# Reading nanobody substitutions against an AhpC/TSA family protein

Our target is an AhpC/TSA family protein from Pseudomonadota.

Here is its sequence: MTRFLRYIVSAALLGAATLAAARGNELAVGQAAPRLTMTTLDGAHFDTRELKGKVVFLTFWATWCGPCRAELPALSRYASAHASQGVVVLALSLDSPADLQQVREIARDLSFPVGMLGDEHVPGYGRIWHLPVSFVIDRQGRLVVDGWKDKDPVWNATRLEREVTPLL

And here is our starting nanobody, numbered sequentially along the chain: QLQLVESGGGLVQAGGSLRLSCTASGSPSTMGWFRQGPGKEREFVAYIYIIGGKTYYADSVKGRFTISRDNAKNTLYLQMNSLKSEDTAVYYCAAYSVTDTGAEEVWGKGTRVTVSS

The predicted pose of the binder on its target:
């Protein structure tokens, strides 16, 4: 029993570490999520270490990403509807500074903070090389959804109620 | 079903050029190149978003490598110029797509590039 269990755990850890190294991230579901900071388009500052006690939905997007654009309205309605229950949505755009005006226009209709991602390499989360990708962090600061392993990366109201609301 | 076929690796002298190719069988939303040098971790090289054509490069290859795509052939290219010995690696093509039924991330088997001095 114990040798068999050690082999299973060792194999799983080796596989996860190899994929994490290839993407440059240190993510593990059930473990502390890496710290992320964001400055919004209007200059407000967010730091995920200061958001313990809240469920954090962290999402990376861009104005030219069709599937990203498709999920934003549902995320906005969800964030608005559940704000008093302690959910925080943070959205970081991969758009270049040349596209800032388009980012501002889309963000105007959203109920959650939006910032610009200056560098595609996000410490702890890795290099953002495909979109959309999202991460869910529980009230204790532990990673619950690892977007790199997410086979259904586009969020809608049904999925948000199924997978995020139980964490509130 | 997304599948990738890589080609173009080989032996080249420092200062030389090489072009890698990767043909996709489906309709990816992103394609890119990663590499793993001897004794090193796999690292990002370049990627392109198929819609819109936005490209991104690792700092170590900017100005020397160009990623591009031939939409008619559904083929990704990496033009590698001014090659250095530190560019010696196995280069992997990767692709990602999102459909109504889910997401698919696929990696090629890799193609070896050796840069000799």
């Amino acid at each position: 029993m114990t040798r068999f269990l050690r082999y299973i755990v060792s194999a799983a850890l080796l596989g996860a570490a190899t994929l994490a190294a290839a993407r440059g991230n240190e993510l593990a579901v059930g473990q502390a999520a890496p710290r992320l900071t964001m400055t919004t388009l209007d200059g407000a500052h967010f730091d995920t270490r200061e958001l313990k006690g809240k469920v954090v939905f962290l999402t990376f997007w861009a104005t030219w990403c069709g599937p990203c654009r498709a999920e934003l309205p549902a995320l906005s309605r969800y964030a608005s509807a559940h704000a008093s229950q302690g959910v925080v949505v943070l959205a970081l755009s991969l758009d270049s500074p040349a596209d800032l005006q388009q980012v501002r226009e889309i963000a105007r209709d959203l109920s959650f903070p939006v910032g610009m991602l200056g560098d595609e390499h996000v410490p702890g989360y890795g290099r953002i090389w495909h979109l959309p990708v999202s991460f869910v962090i529980d009230r204790q600061g532990r990673l619950v959804v690892d977007g790199w392993k997410d086979k259904d990366p586009v969020w809608n109201a049904t999925r948000l109620e199924r997978e995020v609301t139980p964490l509130l | 079903q997304l599948q990738l076929v890589e080609s173009g690796g080989g032996l080249v002298q420092a200062g030389g050029s090489l072009r890698l190719s990767c043909t996709a069988s489906g309709s990816p939303s992103t394609m890119g190149w990663f590499r793993q040098g001897p004794g090193k971790e796999r690292e990002f090289v370049a990627y392109i978003y198929i819609i819109g054509g936005k490209t991104y490069y690792a700092d170590s290859v900017k100005g020397r490598f160009t990623i591009s795509r031939d939409n008619a052939k559904n083929t990704l290219y990496l033009q590698m110029n001014s090659l250095k010995s530190e560019d010696t690696a196995v280069y992997y093509c990767a692709a990602y797509s999102v459909t109504d039924t889910g997401a698919e991330e696929v990696w090629g088997k890799g193609t070896r590039v050796t840069v000799s001095s």

Every structure and every effect on binding we discuss is a computed prediction rather than a measurement.

## Step 1: G102D

We begin with the nanobody substitution G102D. Its predicted affinity is lower than that of the start, which remains our working design. The glycine only grazes the target's K151, yet with aspartate the nanobody cannot be placed reliably. So faint a contact hardly explains this; perhaps the loop needs glycine's flexibility.

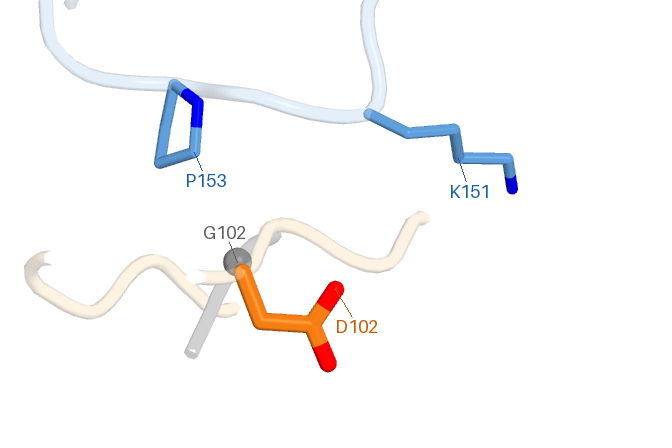
Here is G102D, with the old residue in gray, the new one in orange, and the target's K151 and P153 in blue. Throughout, dashed lines are the polar contacts of just the one model drawn; the text counts only contacts that most of the models share.

## Step 2: Y47K

What we model next is Y47K, and it appears to impair binding severely. The tyrosine lies against the target's R127 and W129 and hydrogen-bonds to the backbone of I128. Lysine gives no dependable complex, plausibly because it removes a broad ring and brings a positive charge near an arginine.

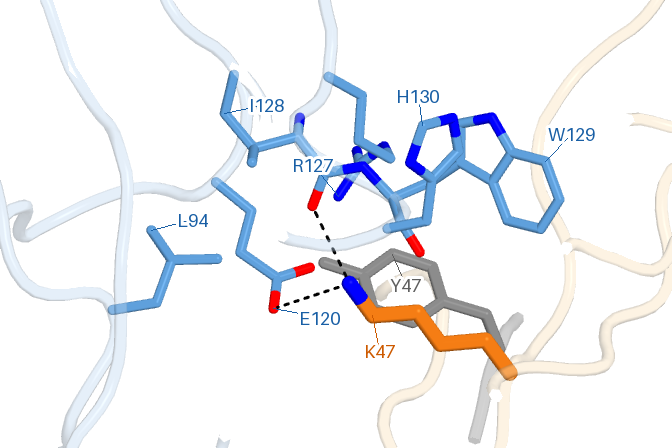
We see Y47K among target residues including E120, R127, I128 and W129.

## Step 3: Y96P

Given Y96P, we would expect greatly diminished binding. The tyrosine rests against the target's H130, and with proline the binding geometry becomes uncertain. Proline takes away the aromatic ring and also constrains the backbone, so either effect could be responsible.

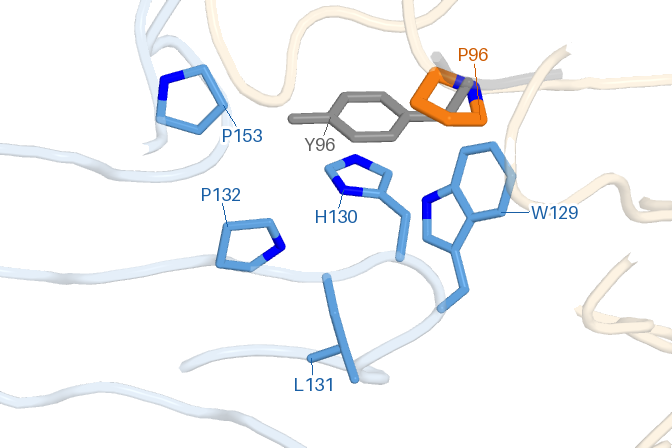
Y96P is laid onto the earlier pose, near the target's W129, H130 and P132.

## Step 4: E105R

The E105R variant's predicted affinity is far lower than the working design's. Consider what the glutamate does: it forms a salt bridge with the target's R23, touches W129 and hydrogen-bonds to H130. Arginine yields no convincing arrangement, probably because reversing the charge turns attraction to R23 into repulsion.

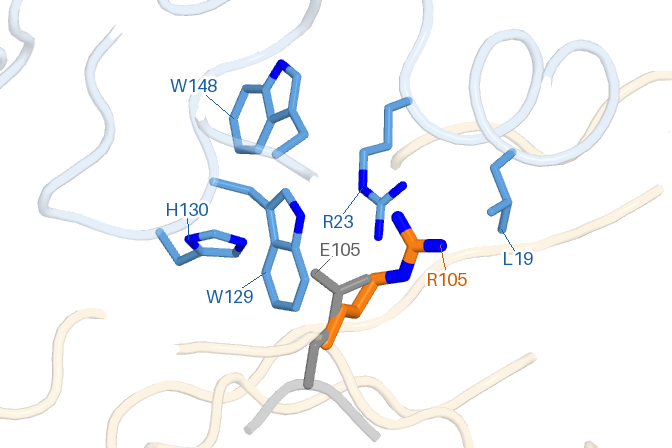
E105R is overlaid on the earlier pose, beside the target's R23, W129 and H130.

## Step 5: Y49N

Here we model Y49N, and it appears to weaken binding. The tyrosine meets the target's W64, H130 and L131, whereas the asparagine variant has no well-defined placement. A short, polar amide is presumably a poor partner for those rings and that leucine.

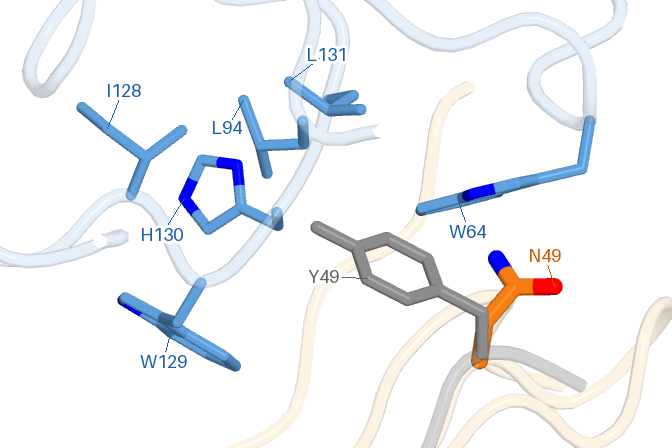
Y49N appears with target residues including W64, H130 and L131.

## Step 6: T30D

With T30D, binding is expected to be much weaker, so we are still working from the start. Threonine sits against the target's W129, and aspartate leaves the complex unresolved. A likely reason is the cost of stripping water from a charged group to set it against tryptophan.

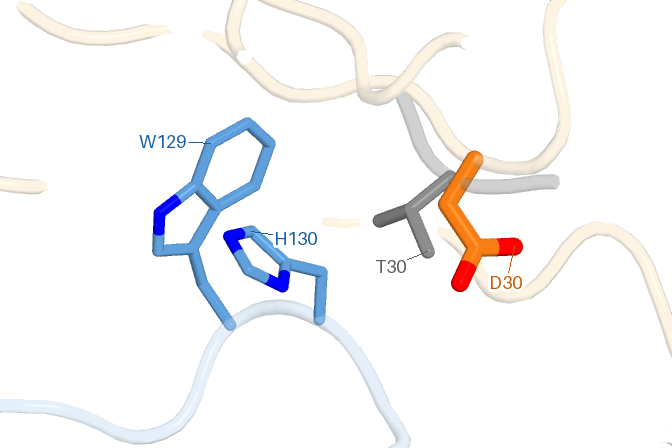
T30D is superimposed on the earlier pose, next to the target's W129 and H130.

## Step 7: Y49F

For Y49F, the predicted affinity is higher, and this becomes our working design. The ring keeps the target's W64, H130 and L131 as neighbors and now reaches L94 and W129 too. Elsewhere, the nanobody's T30 gains a hydrogen bond to the backbone of target W129, while its K54 loses touch with target W64. All we have removed is a hydroxyl, which suggests that this largely nonpolar patch prefers a plain ring.

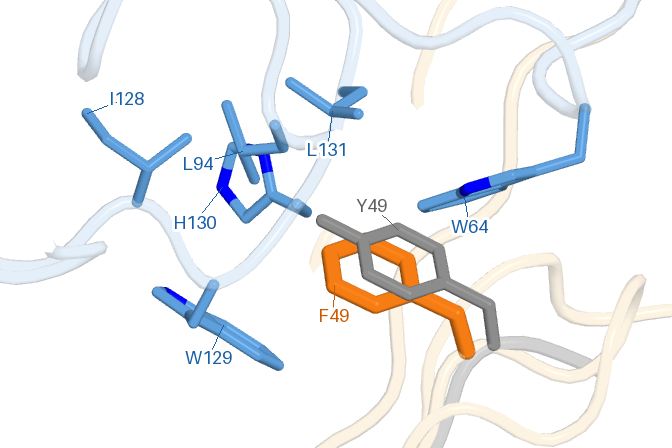
Y49F is shown with the target's W64, L94, W129, H130 and L131.

## Step 8: Y96H

Now we model Y96H, which appears to impair binding badly. Where tyrosine lies against the target's H130, histidine leaves us without a trustworthy complex. An aromatic ring alone is apparently not enough; histidine may be too small or too polar.

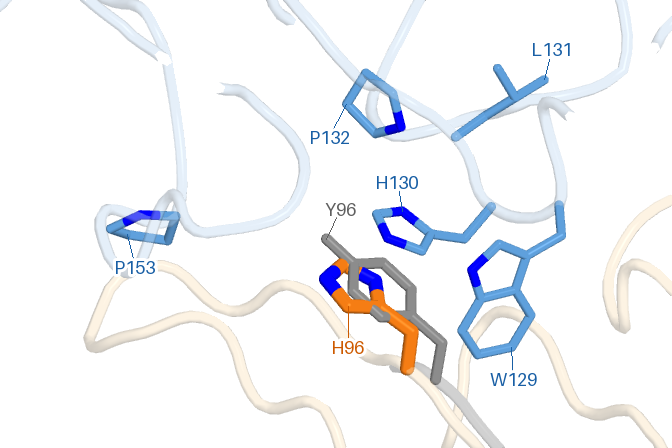
We see Y96H near the target's W129, H130 and P132.

## Step 9: F49S

Given F49S, the expectation is sharply diminished binding. Phenylalanine spans the target's W64, L94, W129, H130 and L131, and the serine variant finds no reliable fit. Such a small, polar side chain would presumably leave much of that surface uncovered.

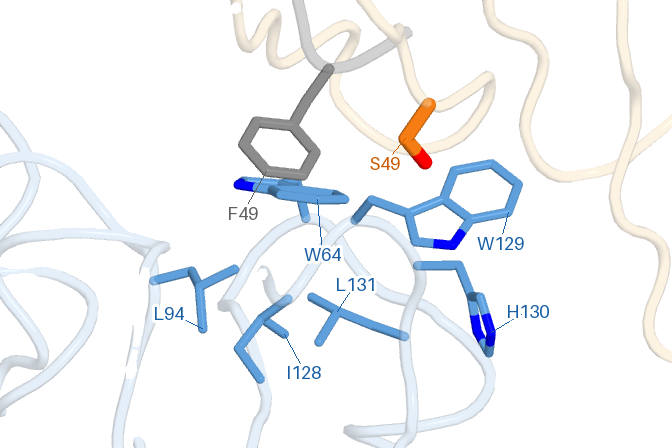
F49S is drawn among target residues including W64, L94 and L131.

## Step 10: F49M

The F49M variant's computed affinity is lower than the working design's, so F49 stays. Of the ring's target partners, methionine retains only W64, and the nanobody's V98 also loses contact with target P67 and P153. Methionine is hydrophobic too, so we can infer that the ring's flat, rigid shape matters as well.

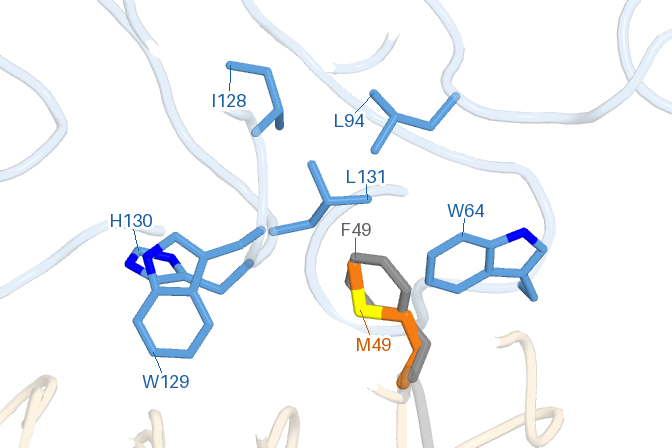
Here is F49M beside the target's W64, L94, W129 and L131.

## Step 11: Y56A and Y96D

This time we model Y56A and Y96D together, and the pair appears to impair binding. We keep neither. Alanine still touches the target's E120, as tyrosine does at 56. Aspartate at 96 stays against target H130, hydrogen-bonds to it and also reaches W129. But the pose shifts: the nanobody's Y47 picks up packing with target I128, and its E105 comes away from target W129. Lost aromatic surface may outweigh the new contacts, although we cannot separate the two substitutions.

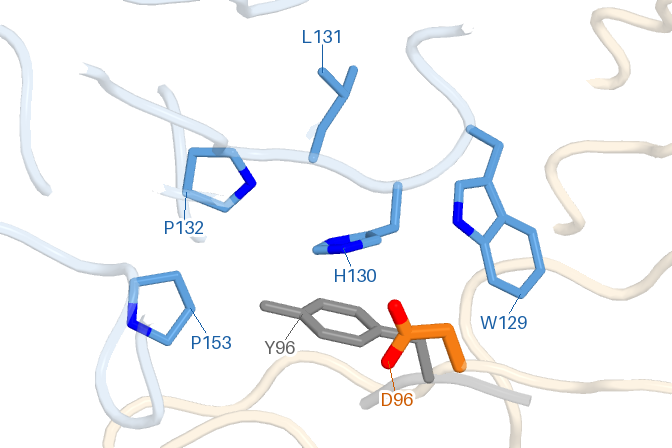
The Y96D substitution is shown with the target's W129, H130 and L131.

## Step 12: A94W

With A94W, we would expect far weaker binding. Alanine's methyl group already touches the target's W129, and the tryptophan variant cannot be positioned with confidence. The simplest reading is that there is no room for so large a side chain.

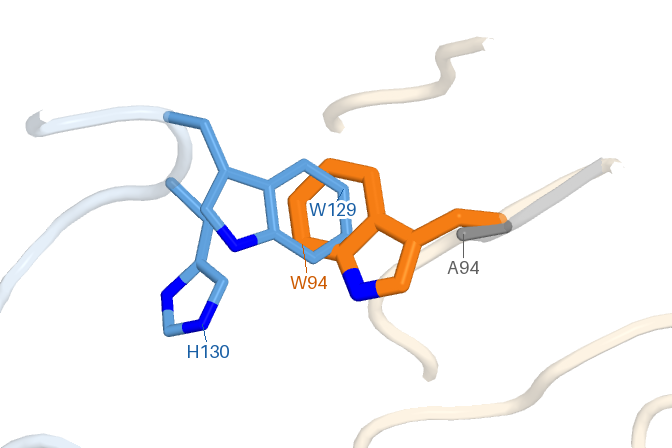
A94W is laid onto the earlier pose, alongside the target's W129 and H130.

## Step 13: Y96H and V98M

For Y96H combined with V98M, predicted affinity is lower, and the working design stands. Histidine keeps tyrosine's contact with the target's H130. At 98, methionine retains target P153 and trades P67 for P132. Recall that Y96H alone fares much worse on this same background. Methionine therefore seems to soften that loss, though we do not know what it would do by itself.

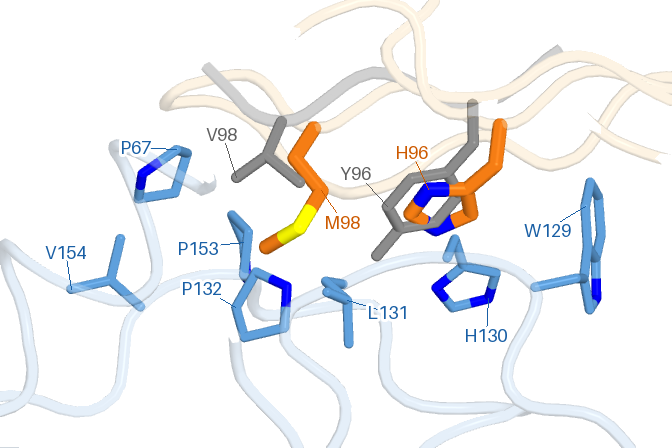
V98M and Y96H appear with the target's P67, H130, P132 and P153.

## Step 14: I51N

What we model here is I51N, and it appears to leave binding about the same. Isoleucine only brushes the target's W64, while asparagine hydrogen-bonds to its backbone. The nanobody's K54 regains contact with that tryptophan and its Y56 bonds to the backbone of target L94, but its T30 loses the hydrogen bond to target W129. These changes may roughly cancel, and we keep I51.

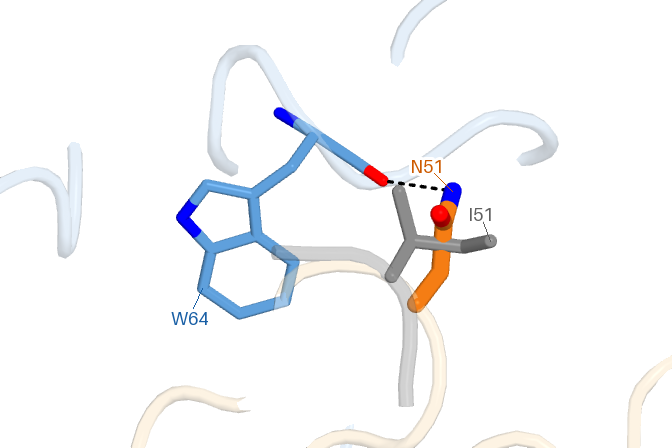
I51N is shown next to the target's W64.

## Step 15: Y47E and E105W

Given Y47E with E105W, expected binding is greatly diminished. No credible complex emerges. We give up the ring that meets the target's R127 and W129, along with the carboxylate that engages its R23 and H130. Both positions are sensitive in the single substitutions we have seen, so either change, or both, could be responsible.

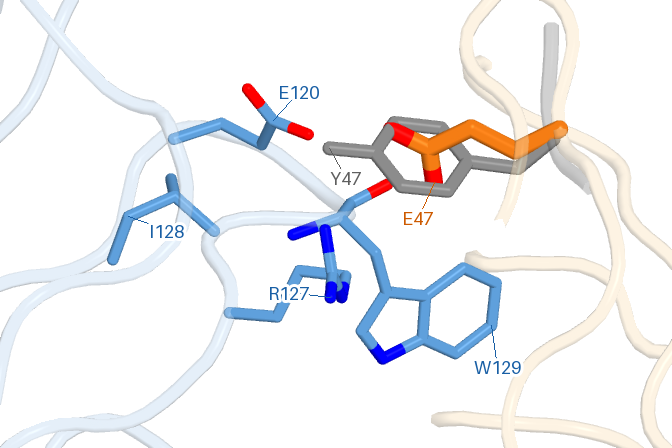
Y47E is overlaid on the earlier pose, with the target's E120, R127, I128 and W129.

## Step 16: D100L

The D100L variant's predicted affinity is higher, and we carry it forward. Aspartate has no steady partner on the target, whereas leucine lightly touches A70, D152 and V154. The nanobody's V98 also gains contact with target P132. These modest contacts may be only part of the explanation: removing a negative charge near the target's D152 could help as well.

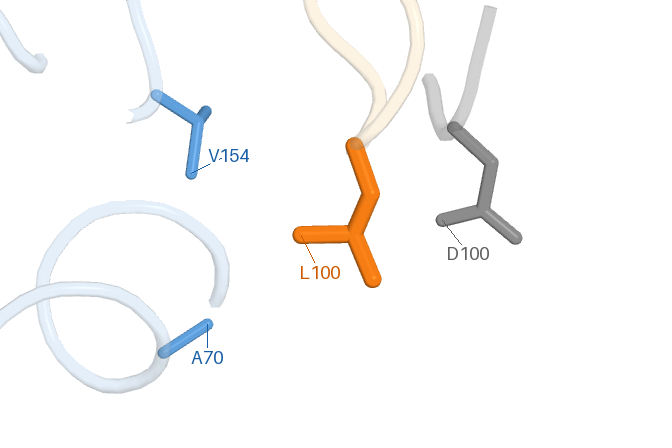
We see D100L with the target's A70 and V154.

## Step 17: Y47F and A103S

We now model Y47F with A103S, and together they appear to enhance binding greatly. Both join the working design. At 47, phenylalanine keeps the target's W129, exchanges R127 for E120, and gives up the hydrogen bond to I128. At 103, serine preserves alanine's backbone pairing with target K151 and its contact with P153, and adds a side-chain hydrogen bond to the K151 backbone.

Nearby, the nanobody's I51 settles against target W64, while its F49 and V98 lose target H130 and P132, respectively. A better-seated ring and the new hydrogen bond are both plausible explanations, but neither substitution is tested alone, so the credit belongs to the pair.

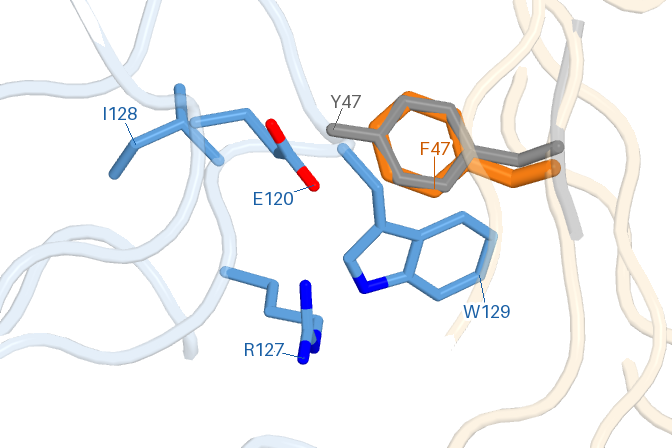
Y47F is drawn with the target's E120, R127, I128 and W129.

## What this target wants from a binder

The best design in our series carries Y47F, Y49F, D100L and A103S, and its predicted binding is far better than the start's.

Here is its sequence: QLQLVESGGGLVQAGGSLRLSCTASGSPSTMGWFRQGPGKEREFVAFIFIIGGKTYYADSVKGRFTISRDNAKNTLYLQMNSLKSEDTAVYYCAAYSVTLTGSEEVWGKGTRVTVSS

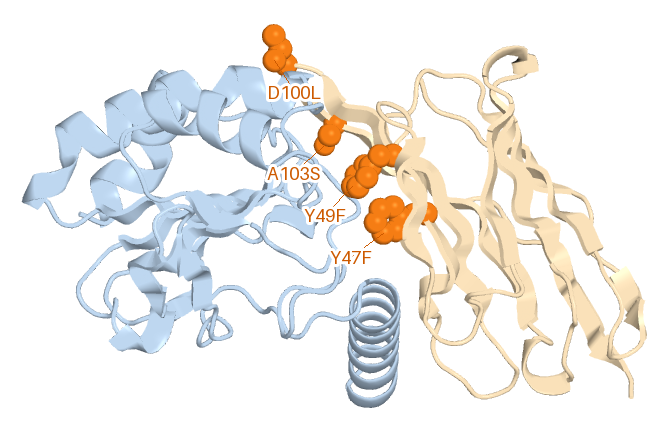
In the whole final complex, the target is pale blue, the nanobody is pale orange, and the side chains that differ from the start are orange spheres.

So what do we take away? The predictions favor a nanobody that surrounds the target's W129, here using T30, F34, F47, F49, A94 and E105. At 49 they prefer phenylalanine, which also covers the target's W64, L94 and L131, over tyrosine, methionine or a small polar residue. At 47 they favor an aromatic ring, with phenylalanine doing best when paired with S103. At 96, tyrosine against the target's H130 outperforms every variant that replaces it.

Around that core, the favored design keeps complementary charges, with its E105 facing target R23 and its K54 facing target D99, although the latter pairing is never varied. Its long binding loop has a nonpolar leucine at 100, glycine at 102, and serine at 103 hydrogen-bonded to the backbone of target K151.

The predictions argue against bulk at nanobody position 94, aspartate at 30 or 102, a charged residue at 47, and charge reversal at 105. Above all, they favor keeping well-fitted aromatic rings against this target's loops and leaving room for its W129.